Biochemist: The target is a DUF1795 domain-containing protein from Pseudomonadota, and the binder is a 91-residue minibinder. Where do they meet?

Target sequence: MNSNNPFSNYRLLLYYKGDISALTLFVQHSNGSVCFPQPLPALSSALEPEEYTDSKVSVHPSALIQNINQQLQLDNDLLHAEAEFSVQIDTPNGIITVYMARFMLLDPPHKLLQSRACQLRTLPELRGRPPAEMELLRRAYSTVMES

Starting binder: MKKKELKELLKEGIFSIKENSPDYFATAVEELYEKFKDENGNVDEDKAFELFKTRIKKILIKFGLRKEVLESPEFKKELKKEFKKELRKLR

Predicted starting complex, target first:
């Protein structure tokens, strides 16, 4: 009945950064992962940019964000793509591309995310995540601090 | 490098993975078991272990372990011990 999932090789990393506060927070699902809609495979590793493949892009960040909005029941205006962030992850089942999106809110949306089985976390609170997620977070933080 | 030092470096690398992600090996082995299960339910455990070994090497290289350590028979032995430990839970 259902067709193949066109988003199966894509993940989204979500963050909040305040305009007034220097606080940067990443969204963690109650399953522990920072990747949406589902975790990376365990034996994944981030590729260095020099290793990225020139693969066909079949999913743009805006389409992935819309898909995640529907799954998390978020209004369409809340998330804005971080166009400069794209990380390829080498997995046993092929390459997964990770995009990033920022919550465009004045205050951190703690209660909204808690109602979606998610929490906002600082980087120190995310220590202990699998190696691929920790590298994703390192690159994400670098991107956020450079923009 | 002395054999004792080699074993300690390998144990520390494996321990570091376990400390940072307690379910990592269990999850990895389960995913490999499902990946290499054929139509009849039989699992090519040798292929699964080889992929497990290759992928853990990549992680441990990023942790700073040298190629000589990762190519040693001791590395294969310690990693197979972890693989079999988690595999027994699936049977």
């Amino acid at each position: 009945m259902n067709s193949n999932n066109p988003f199966s090789n894509y993940r989204l990393l979500l963050y909040y950064k305040g305009d007034i506060s220097a606080l940067t927070l990443f969204v963690q699902h109650s399953n522990g992962s920072v990747c949406f809609p589902q975790p990376l495979p365990a034996l994944s590793s981030a590729l260095e940019p020099e290793e990225y493949t020139d693969s066909k892009v079949s999913v743009h960040p805006s389409a992935l964000i819309q898909n995640i909005n529907q799954q998390l029941q978020l209004d369409n205006d809340l998330l804005h793509a971080e166009a400069e962030f794209s990380v390829q992850i080498d997995t046993p089942n092929g390459i997964i591309t990770v995009y990033m999106a920022r919550f465009m809110l004045l205050d951190p949306p703690h209660k909204l995310l808690q109602s979606r089985a998610c929490q906002l976390r600082t980087l120190p609170e995310l220590r202990g995540r699998p190696p691929a997620e920790m590298e994703l977070l390192r690159r994400a933080y670098s991107t956020v601090m450079e923009s | 490098m002395k054999k004792k030092e080699l074993k300690e470096l390998l144990k520390e690398g494996i321990f570091s993975i376990k400390e940072n992600s307690p379910d990592y090996f269990a999850t990895a082995v389960e995913e490999l078991y499902e990946k290499f299960k054929d139509e009849n339910g039989n699992v090519d455990e040798d292929k699964a272990f080889e992929l497990f070994k290759t992928r853990i090497k990549k992680i441990l290289i990023k942790f700073g372990l040298r190629k000589e350590v990762l190519e040693s028979p001791e590395f294969k032995k310690e990693l197979k011990k972890e693989f079999k430990k988690e595999l027994r839970k699936l049977r």

Structural biologist: Mostly on target loops, around Pro41 to Ala46, Thr91 to Asn93, and Pro131, with Asp90 on an adjoining strand. All structures and outcomes here are computed, not measured.

Biochemist: The first trial makes Tyr24Phe and Phe52Met in the binder. What happens?

Structural biologist: Tyr24, in helix 2, contacts target Ala42, Leu43 and Pro131 and hydrogen-bonds to Ala42's backbone; Phe52, in helix 3, grazes Leu43. Predicted binding is improved, making this the baseline. Phe24 keeps the packing without the hydrogen bond, and binder Ile56 now meets Leu43. This nonpolar patch may not need a hydroxyl, though either mutation could be responsible.

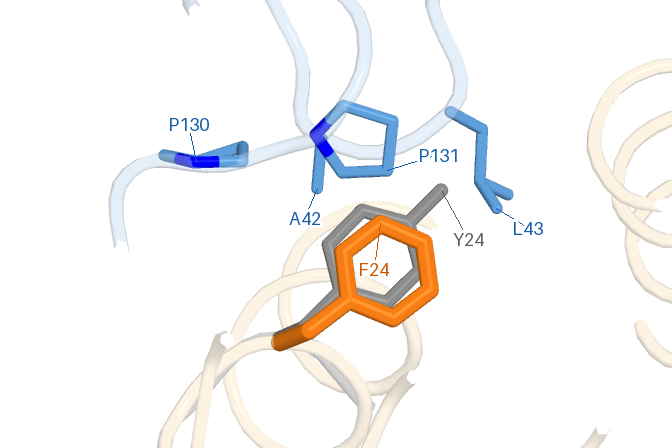
Tyr24Phe beside target Ala42, Leu43 and Pro131, with the old side chain gray, the new orange and target residues blue. Dashes in these pictures mark polar contacts in a single prediction; the text goes by what most predictions agree on, which may be fewer bonds.

Biochemist: What about Leu32His with Ile59Glu?

Structural biologist: Leu32 rests against target Leu43, and Ile59 against Pro131. Predicted binding is greatly reduced, and no reliable pose emerges. Polar replacements probably suit these hydrophobic partners poorly.

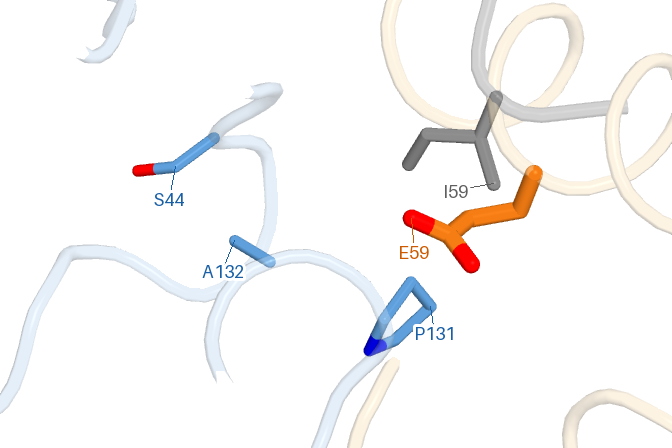
Ile59Glu overlaid on the baseline pose, near target Ser44 and Pro131.

Biochemist: And Ser21Asn, Glu31Leu, Arg55Leu and Leu79Gln?

Structural biologist: Ser21 hydrogen-bonds to the target backbone at Gly128, Glu31 at Ala42, and Arg55 at Leu43 and Asp90, also forming a salt bridge with Asp90. Leu79 has no steady contact. The modelled interface deteriorates sharply, leaving the placement uncertain. Leucine side chains cannot make those polar bonds, a plausible cause.

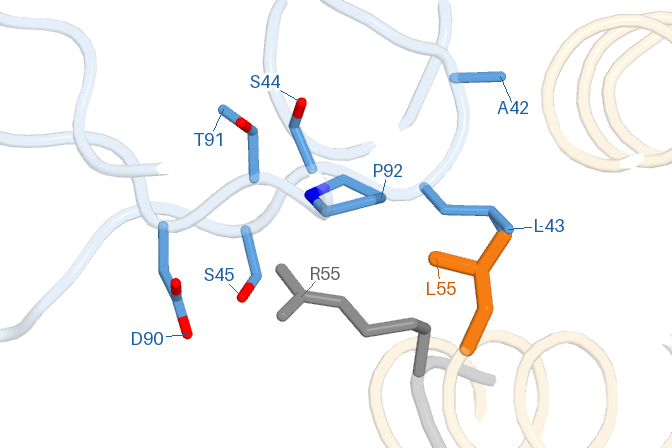
Arg55Leu overlaid on the baseline pose, near target Leu43 and Asp90.

Biochemist: How do Ala28Glu and Leu32Asn fare?

Structural biologist: Both original residues touch target Leu43 from helix 2. This is expected to be a much weaker binder, with no dependable pose. Burying a charge and an amide against leucine is probably costly.

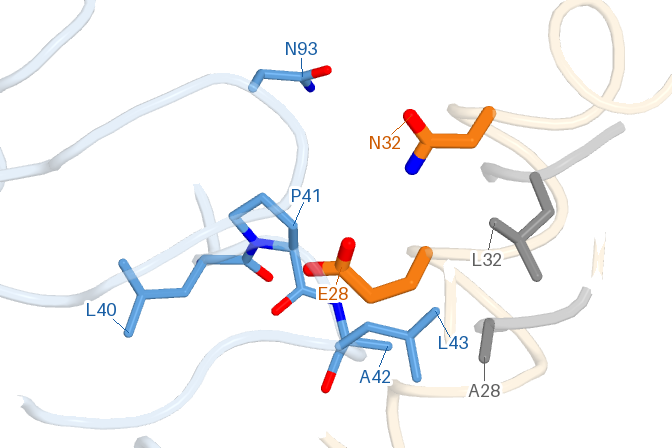
Ala28Glu and Leu32Asn overlaid on the baseline pose, near target Ala42 and Leu43.

Biochemist: What comes of Phe24Tyr, Glu31Leu, Thr54Lys and Arg55Leu?

Structural biologist: Phe24 covers the target's nonpolar patch, Glu31 and Arg55 bond to its backbone, and Thr54 has no regular partner. Predicted binding is heavily reduced, without a clear docking position. Glu31Leu and Arg55Leu recur here, suggesting that pair is harmful without separating the two.

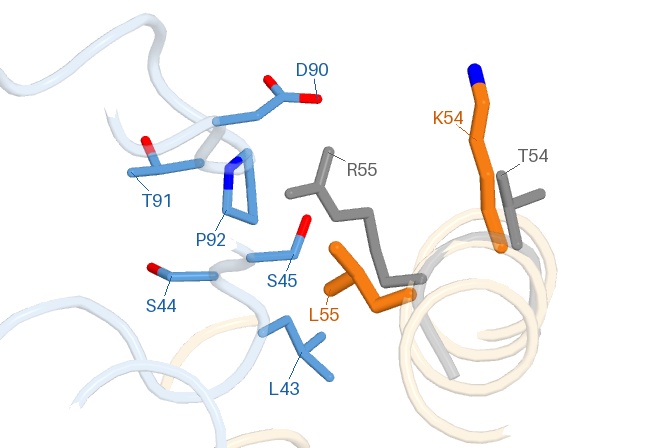
Arg55Leu and Thr54Lys overlaid on the baseline pose, near target Asp90 and Pro92.

Biochemist: Next come Lys35Glu, Arg55Lys, Ile59Lys and Lys62Ala. The result?

Structural biologist: Lys35 hydrogen-bonds to target Pro92 and Asn93, Arg55 pairs with Asp90, Ile59 touches Pro131, and Lys62 bonds to Ala46's backbone and Glu48. The modelled interface deteriorates severely, and no pose is trustworthy. A charge beside Pro131 and removal of Glu48's partner could both contribute.

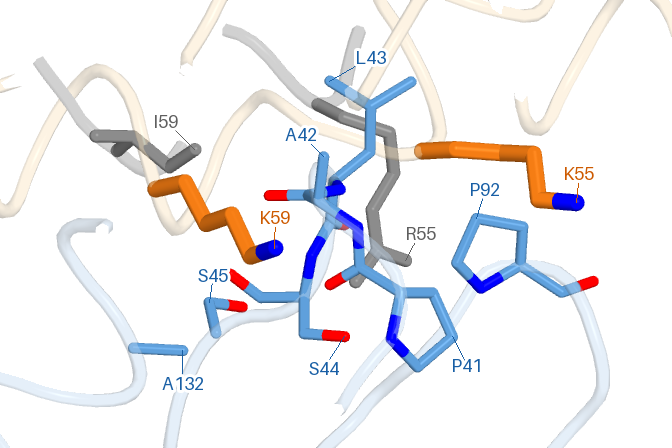
Arg55Lys and Ile59Lys overlaid on the baseline pose, near target Leu43, Ser44 and Pro92.

Biochemist: What of Glu31Tyr, Lys58Leu, Ile59Leu and Lys62Val?

Structural biologist: Glu31 contacts target Pro41 and Ala42, Ile59 meets Pro131, and the lysines form salt bridges with Asp90 and Glu48. A far weaker binder is expected. Its placement is unresolved, but removing both positive charges plausibly spoils the match to those acids.

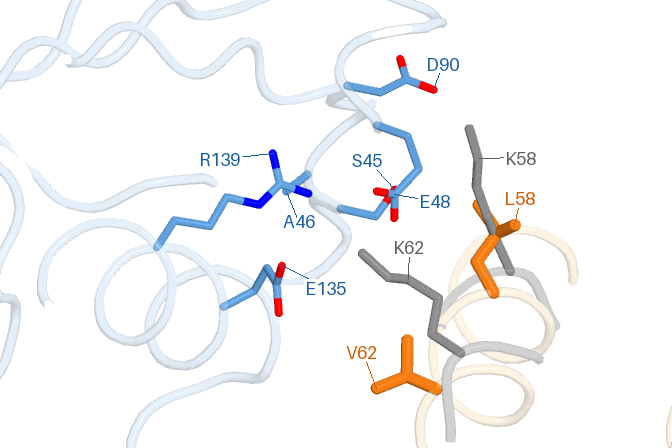
Lys62Val and Lys58Leu overlaid on the baseline pose, near target Glu48 and Asp90.

Biochemist: And Phe24Trp, Lys35Tyr, Arg55Asn and Lys62Ile?

Structural biologist: Phe24 spans target Ala42, Leu43 and Pro131, while the three basic residues reach Asn93, Asp90 and Glu48. Predicted binding is greatly reduced. The binder shifts: Trp24 retains only Leu43, Tyr35 leans on Asn93, and Asn55 on Leu43 and Pro92. Losing the salt bridges from positions 55 and 62 may loosen its anchoring.

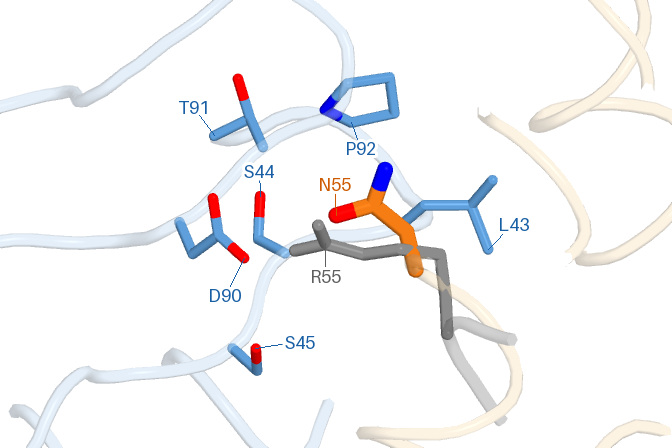
Arg55Asn near target Leu43, Asp90 and Pro92.

Biochemist: How about Asn20Lys, Thr27Leu, Ala28Asp and Thr54Glu?

Structural biologist: Asn20 skims target Gly128 and Arg129, Thr27 touches Ala42, Ala28 touches Leu43, and Thr54 lacks a steady contact. The modelled interface deteriorates badly, with no credible arrangement. An acid facing Leu43 is again a suspect.

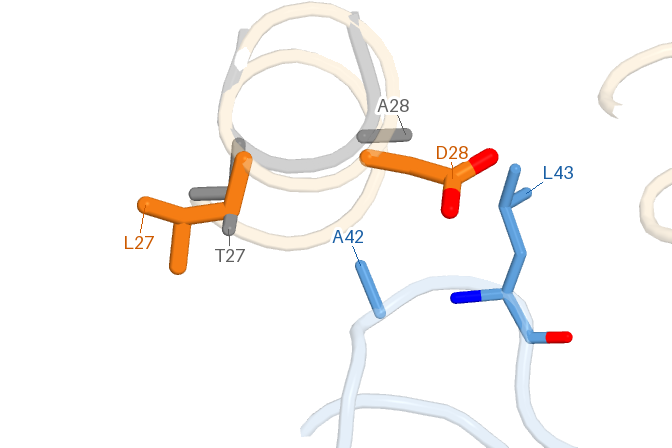
Ala28Asp and Thr27Leu overlaid on the baseline pose, near target Ala42 and Leu43.

Biochemist: What do Phe24Trp and Lys58Ala do?

Structural biologist: Phe24 sits on the patch that includes target Pro131, and Lys58 pairs with Asp90. Predicted binding is reduced. Trp24 hydrogen-bonds to Ala42's backbone and trades Pro131 for Pro130. Both binder Lys58's salt bridge and Lys62's disappear, so lost charge pairing may matter as much as ring size.

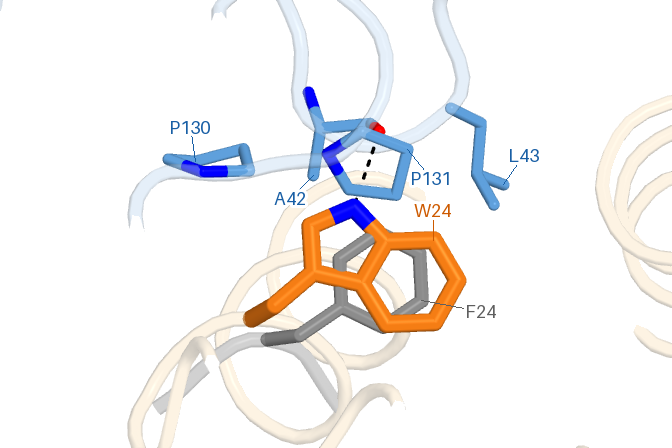
Phe24Trp near target Ala42, Leu43, Pro130 and Pro131.

Biochemist: And Asn20Leu with Phe24Leu?

Structural biologist: Asn20 brushes target Gly128 and Arg129; Phe24 contacts Ala42, Leu43 and Pro131. This variant is expected to be a weaker binder. Leu20 stays marginal, Leu24 keeps only Ala42, and binder Lys62 loses its salt bridge. Leucine seems too small to span the patch.

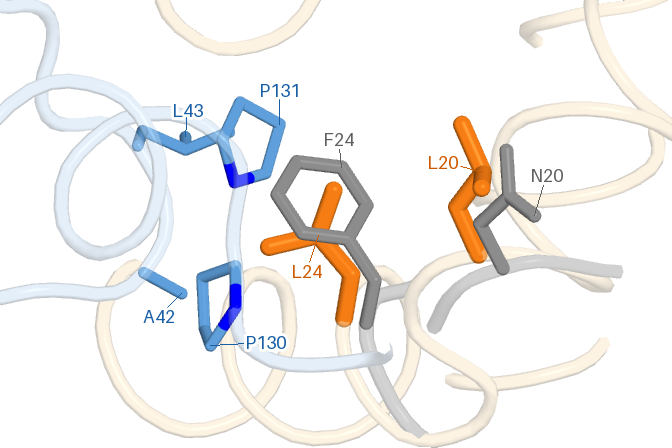
Phe24Leu and Asn20Leu with target Ala42, Leu43 and Pro131.

Biochemist: What happens with Phe24Met and Lys35Arg?

Structural biologist: Phe24 links two target loops, while Lys35 bonds to Pro92 and Asn93 on a third. The modelled interface deteriorates. Met24 holds only Pro131, and Arg35 loses the hydrogen bond to Pro92. Despite new contacts from binder Ser21 and Glu31, a flexible chain may be a poor substitute for the ring.

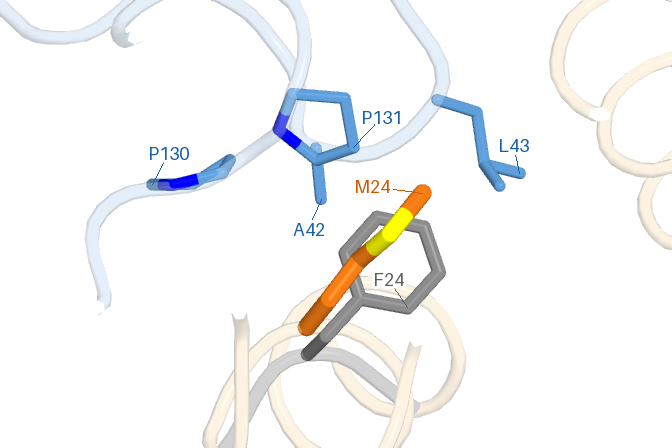
Phe24Met near target Ala42, Leu43 and Pro131.

Biochemist: How do Ile17Leu and Arg55Lys fare?

Structural biologist: Ile17, in helix 1, has no steady contact; Arg55 bonds to the target backbone and pairs with Asp90. Predicted binding is improved, and both mutations enter the baseline. Leu17 grazes Pro131. Lys55 gives up the backbone bonds but keeps the salt bridge and lies against Leu43 and Pro92. Binder Met52, Lys58 and Lys62 gain packing. Positive charge may thus matter more at 55 than arginine's hydrogen bonds, though neither mutation is tested alone.

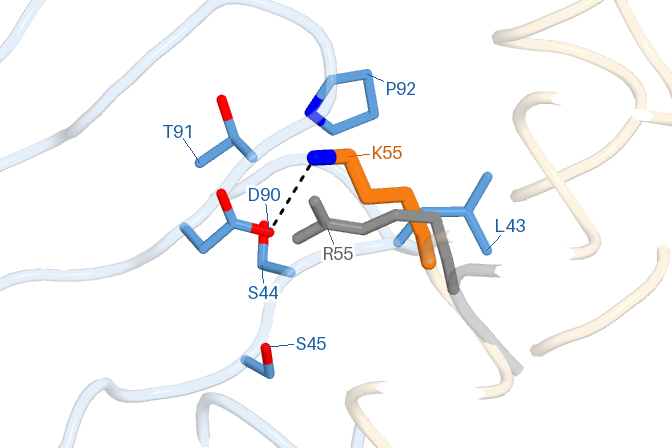
Arg55Lys near target Leu43, Asp90 and Pro92.

Biochemist: What about Glu31Ile and Lys35Leu?

Structural biologist: Glu31 touches target Pro41 and bonds to Ala42's backbone; Lys35 bonds to Asn93. Predicted binding is sharply reduced. Ile31 meets Pro41, Ala42 and Pro92, but Leu35 scarcely reaches the target, and binder Phe24 loses Ala42 and Pro131. The added nonpolar contact apparently cannot repay the lost hydrogen bonds and ring packing.

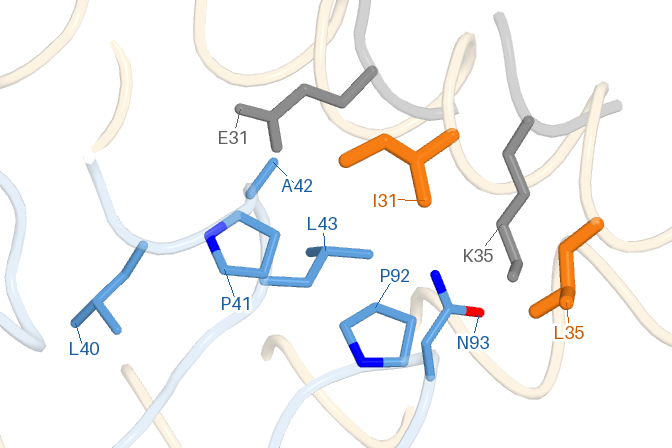
Glu31Ile and Lys35Leu near target Pro41, Ala42, Pro92 and Asn93.

Biochemist: And Phe15Tyr, Ser21Val, Ile56Met and Lys76Glu?

Structural biologist: Ser21, in a loop, lightly touches target Gly128 through Pro131, and Ile56 contacts Leu43; the other two have no steady partners. The modelled interface improves, so all four are carried forward. Val21 settles against Pro130, Met56 keeps Leu43, and binder Leu17 now rests on Pro131. Better nonpolar cover of the prolines is a likely explanation, though no single mutation can be credited.

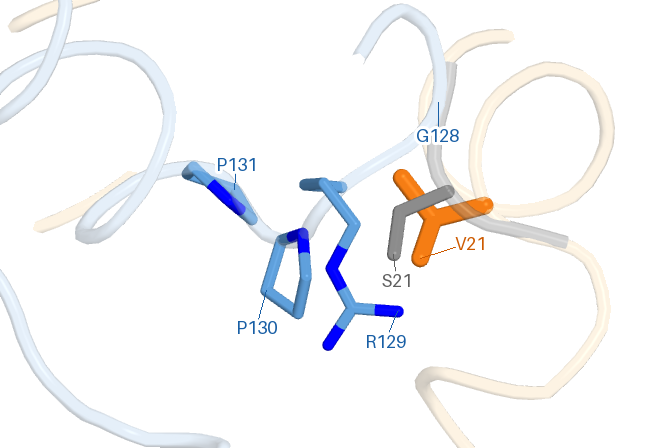
Ser21Val near target Gly128, Arg129, Pro130 and Pro131.

Biochemist: What follows from Phe24Tyr, Lys35Glu, Lys55Leu and Lys62Ile?

Structural biologist: Phe24 covers the nonpolar patch, and the lysines engage target Asn93, Asp90 and Glu48. A much weaker binder is expected, and no reliable pose appears. Stripping three positive charges from this face probably contributes.

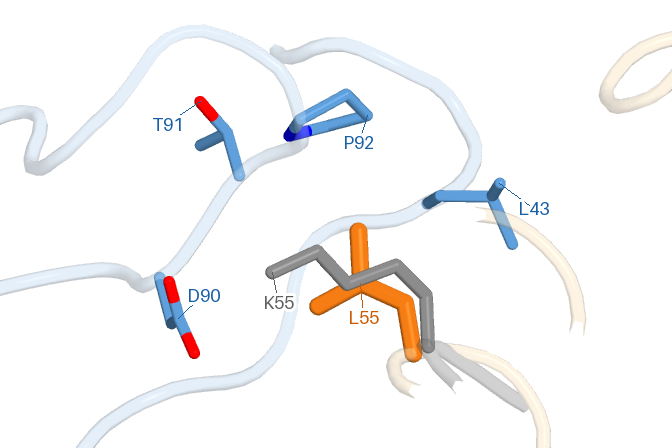
Lys55Leu near target Leu43, Asp90 and Pro92.

Biochemist: And Leu32Ser with Lys55Asn?

Structural biologist: Both original residues touch target Leu43, and Lys55 also contacts Pro92 and pairs with Asp90. Predicted binding is greatly reduced, with the placement left uncertain. Shorter, neutral polar residues likely sacrifice both packing and the salt bridge.

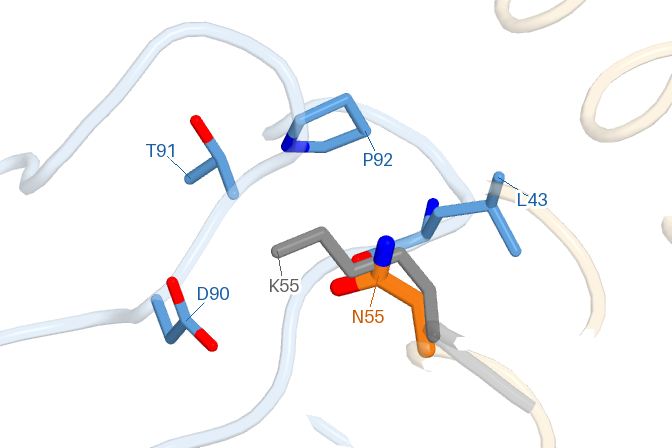
Lys55Asn near target Leu43, Asp90 and Pro92.

Biochemist: Which design is best overall?

Structural biologist: The one carrying Phe15Tyr, Ile17Leu, Ser21Val, Tyr24Phe, Phe52Met, Arg55Lys, Ile56Met and Lys76Glu. Its interface is confidently modelled, and predicted binding is greatly improved over the start.

Final binder: MKKKELKELLKEGIYSLKENVPDFFATAVEELYEKFKDENGNVDEDKAFELMKTKMKKILIKFGLRKEVLESPEFEKELKKEFKKELRKLR

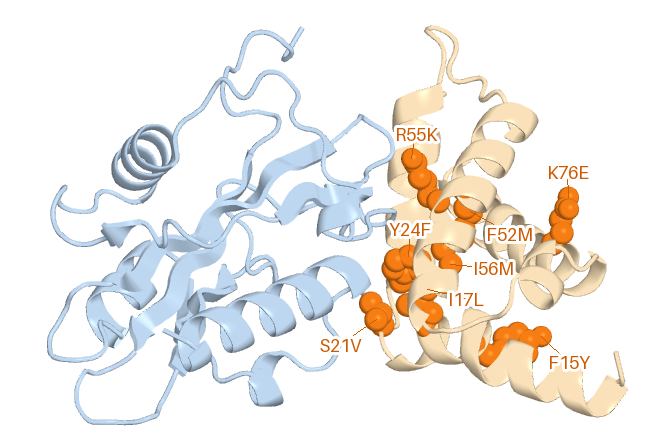
The final complex, with the target pale blue, the binder pale orange and side chains that differ from the start as orange spheres.

Biochemist: So what does this target want from a binder?

Structural biologist: The predictions favor a nonpolar cradle for target Leu43, built from binder Ala28, Leu32, Met52, Met56 and Ile59. They prefer phenylalanine at 24, spanning target Ala42, Leu43 and Pro131, with binder Leu17, Val21 and Phe63 covering the Pro130 and Pro131 pair. Around that core they favor polar partners: binder Lys55 and Lys58 for target Asp90, Lys62 for Glu48, and hydrogen bonds from Glu31 to Ala42 and Lys35 to Asn93.

They disfavor polar or charged residues at binder positions 28, 32 and 59, tryptophan or nonaromatic residues at 24, and hydrophobic replacements for the polar partners. Because every trial combines mutations, these single-position preferences remain inferences.